The starting design was a 63-residue minibinder with strands and a helix, and the prediction could not settle on how it sat against its target, a DUF2750 domain-containing protein from Cronobacter.

Target sequence: MKPSLQEINALFNKDGKERYQYFIKHVVDWECVWSLKDAQGFVTTEDADGKLSLPLWPAEAFARKCAIDEWIDIPAISISLDELMDDLLPDLIEDNIHVIAFMAPSEITVPTLSAIEVLNDLTEECNKY

Starting binder sequence: HYEIPVFFFRGGGKMIVKLSIKEIDEKGNTKEYIFSLDVPADKREEVKKVMVELYRKLKKILN

The predicted pose of the binder on its target:
């Protein structure tokens, strides 16, 4: 999916709950998710309490808008919904790494969810089809 | 009063530290100052320890 510039800006201006609802629906609808990853691994964030998080986006364009600063040269990669649910999210659960669903480029304080919450919400959304 | 979020962004063998100081008045209006620091790969753990300690000290002073 390739959203227009106006759609990108409108979605980034929504609050975290609205972006999360969009994320769950569209990742299941398009059957893929996006992140930033190179040979050294996925990009991550860590807060001052040591909480690790990994960002995921529902489309490439959103991930690329966040590929700034230290992330500028890191490729956007796609992950199929099956790989997300069967491989990535279980790995994140095991490693106690949280998820930032649909991070906006200007967010310094980012809302996070546990990987098990994201897996459960994706499973529920898949059951609607 | 003040909120001071500190976050570490990692990728590509590099780390950037972002610190924000938000001044929030009694009506909820905010002023925000953002400070960013690029951290070389060989100093990441040392800088992380310093920034976590700074955050904890500032939080104590400003609360």
């Amino acid at each position: 999916m390739k959203p227009s510039l106006q759609e990108i800006n409108a979605l980034f201006n929504k609050d975290g709950k609205e972006r999360y609802q969009y994320f769950i629906k569209h990742v299941v609808d398009w059957e893929c998710v996006w992140s930033l990853k190179d040979a050294q691994g996925f990009v991550t964030t860590e807060d001052a309490d040591g909480k690790l998080s990994l960002p995921l986006w529902p489309a490439e364009a959103f991930a690329r808008k966040c590929a700034i600063d230290e992330w500028i040269d890191i490729p956007a990669i796609s992950i199929s919904l099956d790989e997300l649910m069967d491989d990535l999210l279980p790995d994140l659960i095991e490693d106690n790494i949280h998820v930032i669903a649909f991070m906006a480029p200007s967010e310094i304080t980012v809302p996070t969810l546990s990987a098990i919450e994201v897996l459960n919400d994706l499973t529920e959304e898949c059951n609607k089809y | 009063h003040y909120e001071i979020p500190v976050f570490f962004f990692r990728g590509g063998g590099k780390m950037i530290v972002k610190l924000s100081i938000k001044e929030i008045d009694e009506k909820g209006n905010t002023k925000e100052y953002i400070f960013s620091l690029d951290v070389p790969a060989d100093k990441r753990e040392e800088v992380k320890k310093v920034m976590v300690e700074l955050y904890r000290k500032l939080k104590k002073i400003l609360n």

Nothing was measured in a lab, so every structure here was predicted and every outcome was judged from the modelled interface. Each design made one or two swaps in the incumbent, the best binder up to that point, and was compared with it.

## Design 1: R10Y

Arg10, on the binder's first strand, became tyrosine. With the starting pose uncertain, the arginine had no contacts that could be trusted. Computed binding went up, and this design became the incumbent. Tyr10 paired its backbone with target Thr44, lay against Thr44, Thr45 and Glu46, hydrogen-bonded to Glu46 and made a backbone hydrogen bond to Trp71. A flat ring with a polar tip probably helped seat the binder along this target strand.

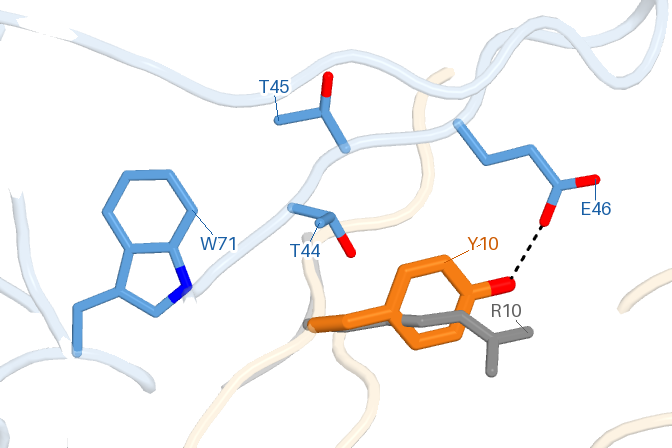
R10Y, with the old side chain in gray, the new one in orange, and target Thr44, Thr45, Glu46 and Trp71 in blue. Each close-up shows one of several predicted models, with close polar atoms joined by dashes; the text goes by what most predictions agree on, which may be fewer bonds.

## Design 2: G13N

Binder Gly13, a loop residue with a backbone hydrogen bond to target Gln40, was swapped for asparagine. The prediction hardly moved, so the glycine stayed. Asn13 rested against Gln40 in place of that bond, apparently an even trade.

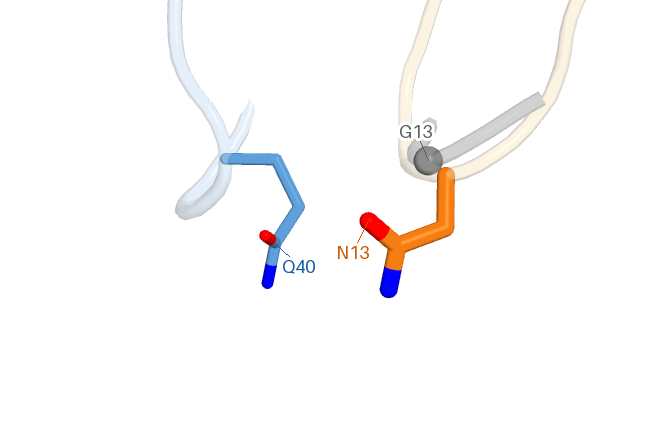
G13N beside target Gln40.

## Design 3: F7V

Phe7, on the binder's first strand, leaned on target Asp47, Ile108 and Thr109 before being cut down to valine. The design outperformed the incumbent in silico and replaced it. Val7 only grazed target Thr45, Glu46 and Ile108. Meanwhile, binder Val6 gained a backbone hydrogen bond with target Ala48, and binder Val52 lost touch with that alanine. Removing the bulky ring may have let the two strands pair over a longer stretch.

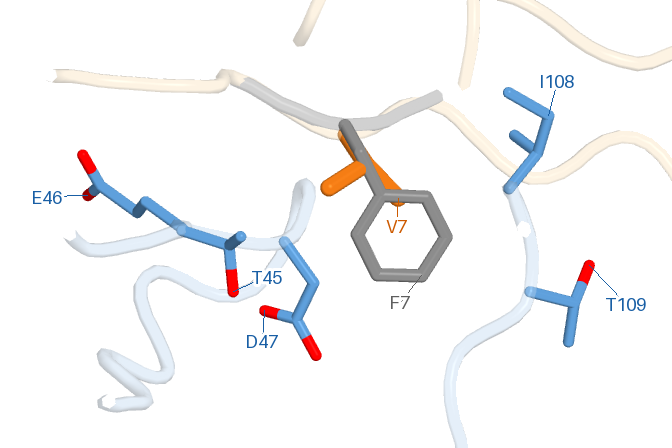
F7V among target Thr45, Glu46, Asp47, Ile108 and Thr109.

## Design 4: Y10R+I16V

Binder Tyr10, which lay along target Thr44 to Glu46, went back to arginine, while second-strand Ile16, which touched target Asp69 and Glu70, became valine. Computed binding was about level, and the pair was not kept. Arg10 held the backbone bonds to target Thr44 and Trp71 but lacked the ring's packing and the bond to Glu46. Val16 reached only Glu70. Either both swaps mattered little or their effects cancelled.

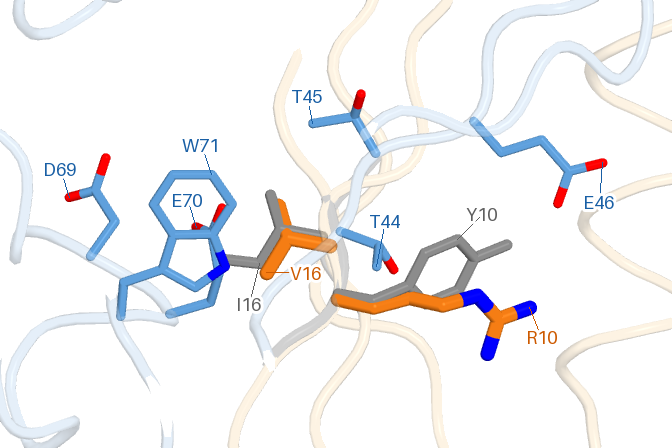
Y10R+I16V with target Thr44, Thr45, Glu46, Asp69, Glu70 and Trp71.

## Design 5: I16V

Here binder Ile16, next to target Asp69 and Glu70, was shortened to valine on its own. This raised computed binding, and the swap was carried forward. Val16 gave up Asp69 and kept Glu70, while binder Lys18 gained a salt bridge to Glu70 and binder Val52 returned to target Ala48. The smaller side chain plausibly made room for the charged pair. In hindsight, losing Tyr10 probably offset this benefit in the previous design.

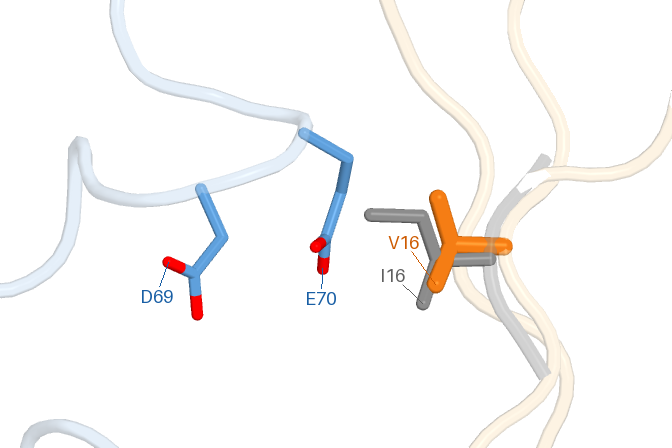
I16V next to target Asp69 and Glu70.

## Design 6: F9H

Histidine replaced Phe9, a first-strand binder residue nestled among target Thr45, Glu70, Trp71 and Met103. Computed binding fell sharply, and the swap was dropped. The binder could no longer be placed reliably, leaving no new contacts to interpret. A site lined by tryptophan and methionine likely prefers a nonpolar ring to the smaller, more polar histidine, which pays a higher price for leaving water.

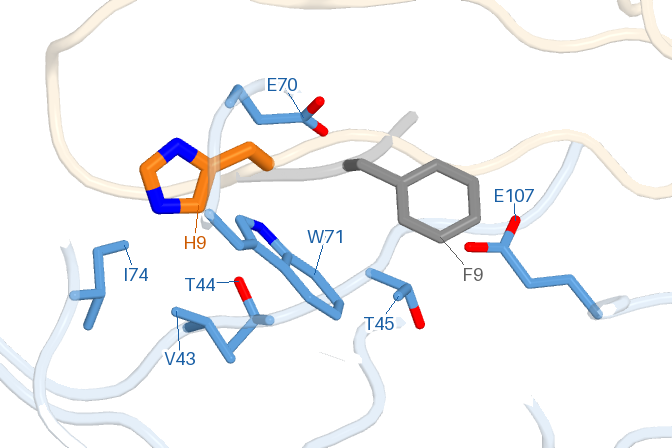
F9H with target Val43, Thr44, Thr45, Glu70, Trp71, Ile74 and Glu107.

## Design 7: Y10F

Binder Tyr10 covered target Thr44 to Glu46 and hydrogen-bonded to Glu46, and swapping in phenylalanine removed just its hydroxyl. The result underperformed in silico, so tyrosine remained. Phe10 preserved the packing and the backbone bonds but lost the bond to Glu46. That makes this a clean comparison, and it suggests that the hydroxyl contributed something the ring alone could not.

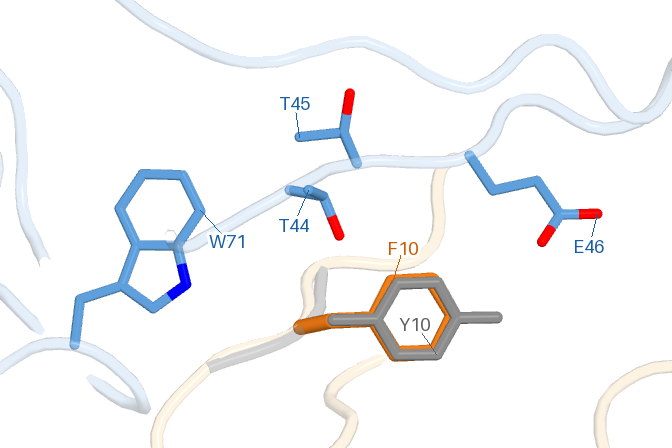
Y10F against target Thr44, Thr45, Glu46 and Trp71.

## Design 8: S20F

On the binder's second strand, Ser20 only brushed target Ile108 and was exchanged for phenylalanine. The design roughly tied with the incumbent in silico and was set aside. Phe20 made fuller contact with Ile108, but binder Ile34 lost its own contact there. Binder Val6 also lost its bond to target Ala48, and binder Phe9 parted from target Met103. The gain and the losses may have balanced.

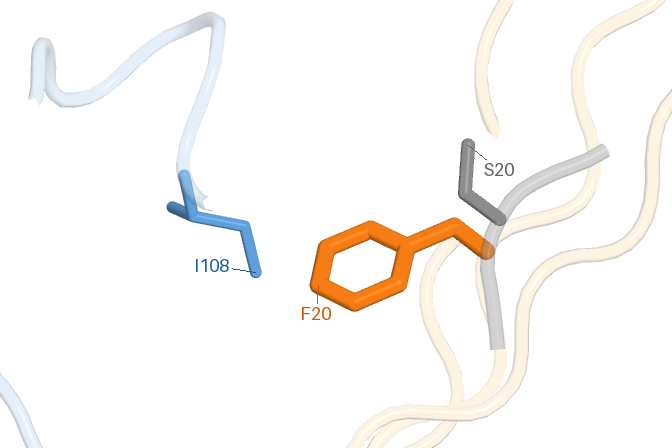
S20F near target Ile108.

## Design 9: Y10N+I34F

Asparagine took the place of binder Tyr10 along target Thr44 to Glu46, and phenylalanine replaced third-strand Ile34, which touched target Ile108. Computed binding went down, and neither swap was retained. Asn10 kept the backbone bonds and added a hydrogen bond to Thr44, but the ring's packing and the Glu46 bond were gone. Phe34 still met Ile108. The missing tyrosine is the likelier cause, though the two swaps were not separated.

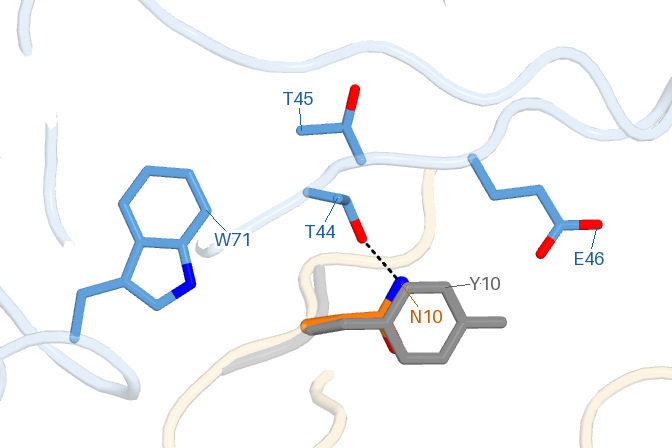
The Y10N swap with target Thr44, Thr45, Glu46 and Trp71.

## Design 10: P5A+G13D

Binder Pro5, a first-strand residue resting on target Thr109, became alanine, and loop Gly13, by now only skimming target Gln40, became aspartate. Together they lifted computed binding and made a new incumbent. Ala5 had only faint contact with target Ile108 and Thr109, as did Asp13 with Gln40, so the contacts do not explain the gain. Proline fits poorly in many strands and its removal may have helped, but neither swap can take the credit alone.

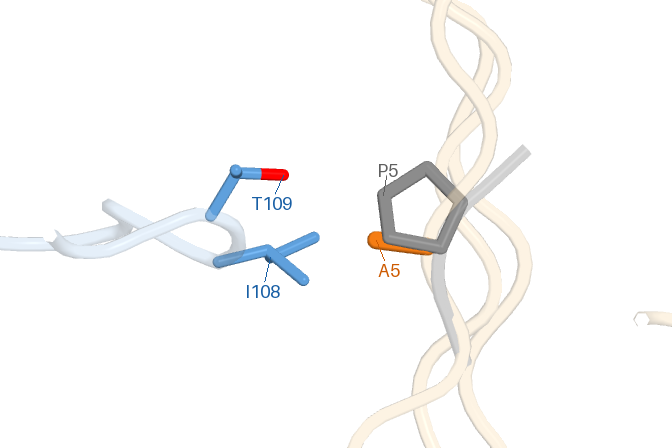
The P5A swap beside target Ile108 and Thr109.

## Design 11: Y10W

Binder Tyr10, with its ring over target Thr44 to Glu46, was enlarged to tryptophan. This design underperformed the incumbent in silico and went no further. Trp10 kept the backbone bonds and a hydrogen bond to Glu46 but lost the close packing, while binder Arg56 gained a salt bridge to target Asp49. Read alongside Y10F, this suggests that the position needs both the snug fit and the hydrogen bond.

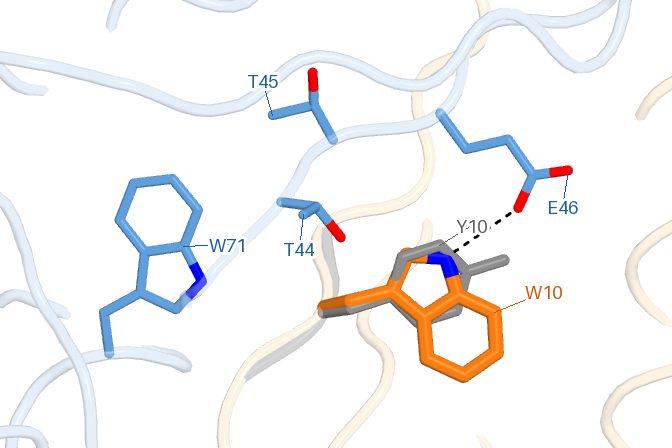
Y10W alongside target Thr44, Thr45, Glu46 and Trp71.

## Design 12: V52F

Val52, in the binder's helix, sat against target Ala48 and was swapped for phenylalanine. A large drop in computed binding followed, and valine stayed. Phe52 touched target Asp47 as well as Ala48, but binder Val6 lost its backbone bond to Ala48 and binder Phe8 lost its packing with target Glu46. The ring probably acted as a wedge, disturbing the paired strands even as it added contact of its own.

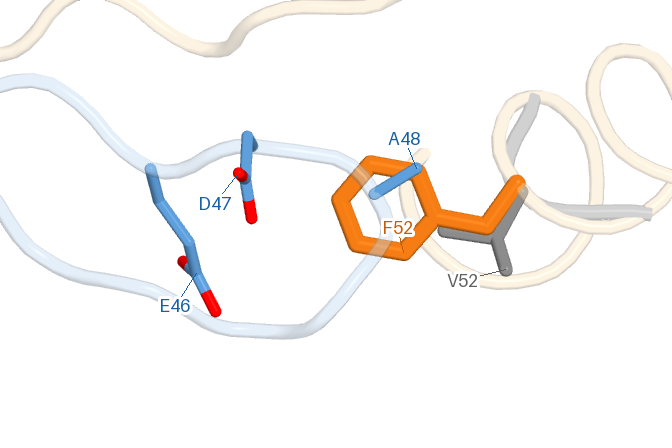
V52F by target Glu46, Asp47 and Ala48.

## Design 13: D13H+V16H

Histidines replaced binder Asp13, in light contact with target Gln40, and binder Val16, which lay against target Glu70. The pair lowered computed binding and was discarded. His13 leaned on Gln40 and hydrogen-bonded to it, and His16 still touched Glu70. However, binder Lys18 lost its salt bridge to Glu70, Val6 its bond to target Ala48, and Phe9 its contact with target Met103. Crowding at position 16 would fit valine's advantage over isoleucine, but either histidine could be responsible.

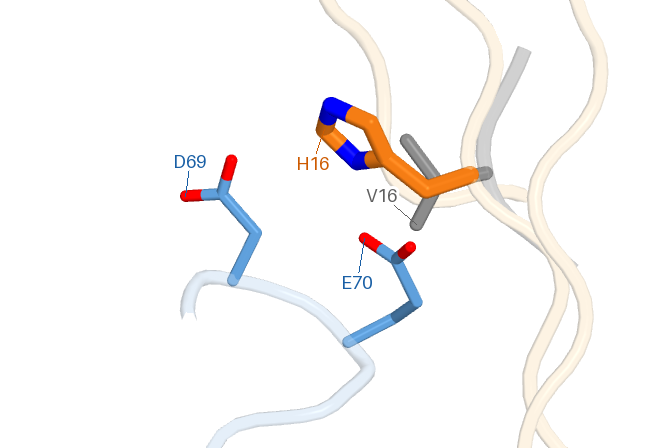
The V16H swap with target Asp69 and Glu70.

## Design 14: V6L

First-strand Val6 of the binder, whose backbone was bonded to target Ala48, became leucine. Computed binding held about steady, leaving the incumbent in place. Leu6 pressed against Ala48 without the backbone bond, and binder Arg56 formed a salt bridge with target Asp49. These new contacts may have made up for the lost one.

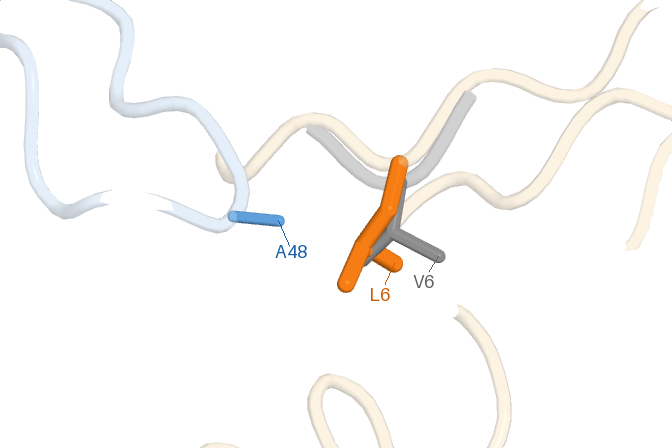
V6L next to target Ala48.

## Design 15: F8V

Binder Phe8, also on the first strand, met target Glu46 through both backbone pairing and packing. With valine in its place, the design underperformed in silico and was not adopted. Val8 kept the backbone bond but not the packing. Binder Tyr10 also slipped off target Thr45, and binder Val6 lost its bond to target Ala48, so the ring seems to have helped hold its neighbours in position.

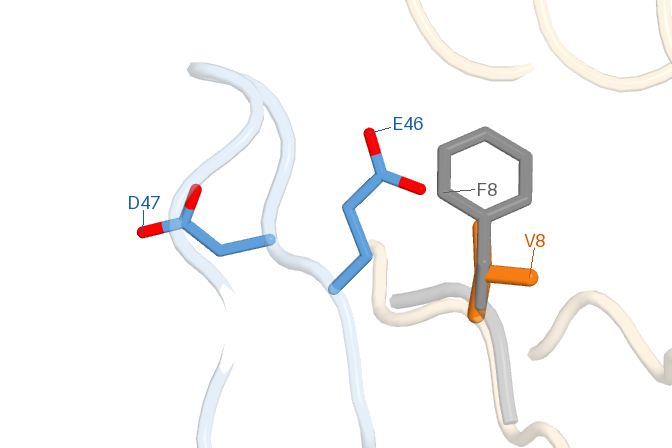
F8V with target Glu46 and Asp47.

## Design 16: E32D

Glu32, on the binder's third strand and just within reach of target Ile108, was shortened to aspartate. There was little predicted difference, and the incumbent stood. Asp32 had no consistent contact with the target, which fits a position on the fringe of the interface.

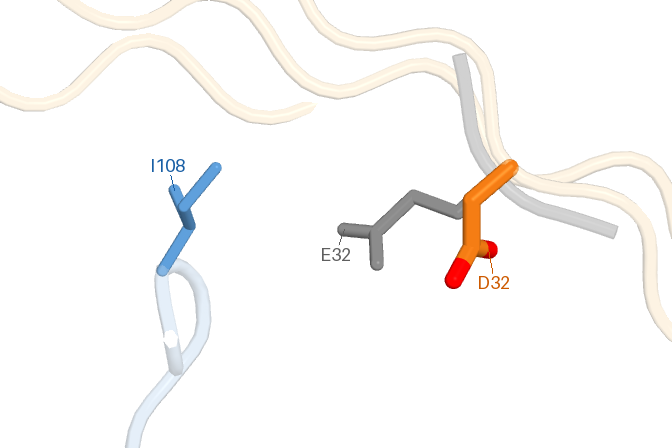
E32D and target Ile108.

## Design 17: V52M

Methionine replaced binder Val52, the helix residue facing target Ala48. Computed binding declined, so valine was kept. Met52 touched the same alanine, and the contacts offer no clear explanation. Together with V52F, the result hints at a tight space, where a flexible long side chain does less harm than a rigid ring.

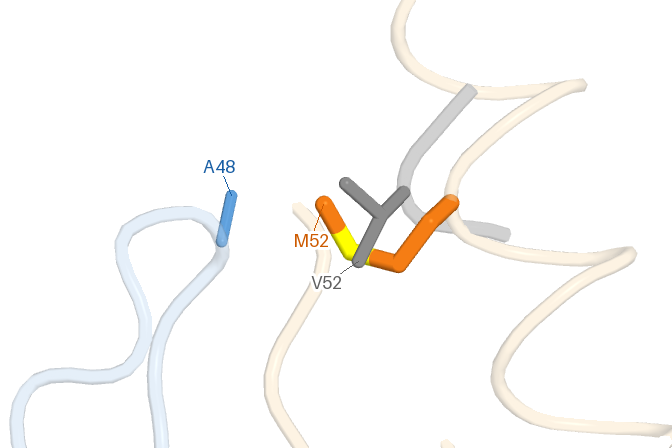
V52M facing target Ala48.

## Design 18: G11V

Binder Gly11, on the first strand, lay at the edge of contact with target Val43, Glu70, Trp71 and Ile74, and was changed to valine. The incumbent outperformed this design in silico and kept its place. Val11 settled against Val43, Trp71 and Ile74, nonpolar contacts that look favorable and do not account for the loss. The backbone here may need glycine's flexibility, or the close approach it allows.

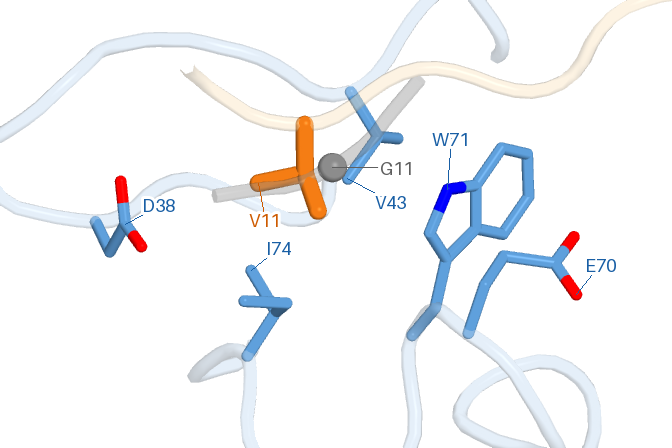
G11V among target Asp38, Val43, Glu70, Trp71 and Ile74.

## Design 19: V6H+I34W

Binder Val6, backbone-bonded to target Ala48, became histidine, and binder Ile34, against target Ile108, became tryptophan. Computed binding went down steeply, and both swaps were left behind. His6 kept the bond and added packing with Ala48, while Trp34 still touched Ile108, so the contacts leave the drop unexplained. A partly buried histidine or an oversized tryptophan could each be at fault.

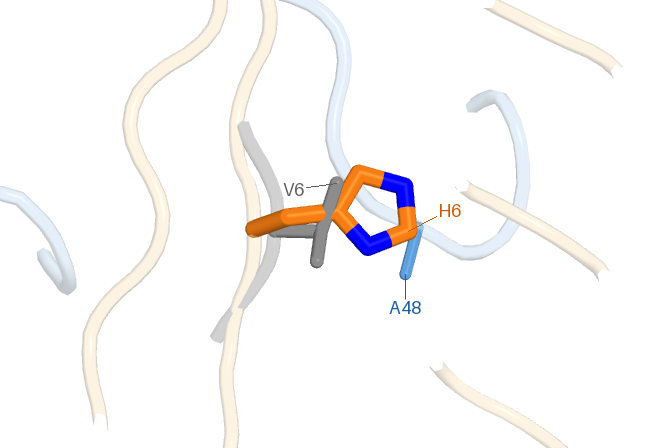
The V6H swap beside target Ala48.

## The resulting binder

The best of the series was design 10, which carried P5A+F7V+R10Y+G13D+I16V relative to the start. It far outperformed the starting design in silico, and its interface was predicted with confidence.

Final binder sequence: HYEIAVVFFYGGDKMVVKLSIKEIDEKGNTKEYIFSLDVPADKREEVKKVMVELYRKLKKILN

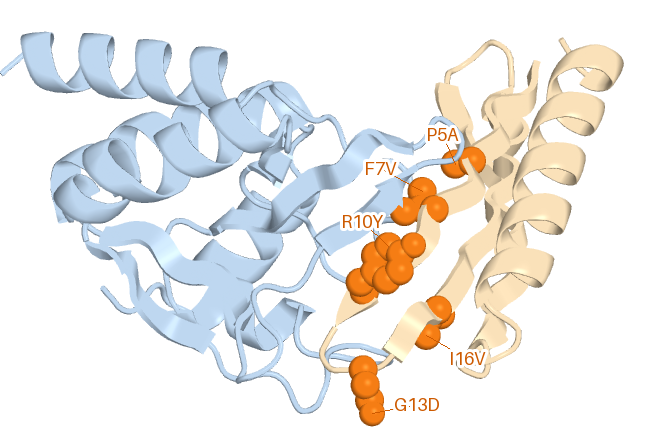
The whole final complex, with the target in pale blue, the binder in pale orange and the side chains that differ from the start as orange spheres.

## What the predictions favored

The predictions favored a binder whose first strand paired with the target's backbone, with binder Val6, Phe8 and Tyr10 bonded to target Ala48, Glu46 and Thr44, respectively. A run of aromatic side chains carried the middle of that strand. Phenylalanine suited position 8, over target Glu46, and position 9, beside target Trp71 and Met103. At position 10, tyrosine was the only residue tried that combined close packing with a hydrogen bond to Glu46.

Around that core, compact side chains were preferred: valine at binder positions 7, 16 and 52, and glycine at 11. Binder Lys18 and Lys48 supplied positive charges for target Glu70 and Glu46, and binder Tyr55 lay against target Ala48, though none of these was varied. Binder Ser20 and Ile34 helped cover target Ile108. The binder's Ala5 and Asp13 were favored as a pair, while V6L, G13N, S20F and E32D made little predicted difference.

The predictions argued against making binder position 9 polar, trimming the ring at 8, replacing the tyrosine at 10, adding bulk at 11 or 52, and the combinations D13H+V16H and V6H+I34W. Larger side chains often gained a local contact without raising computed binding, so the modelled preference was for an intact aromatic strand with small neighbours that left it room to sit.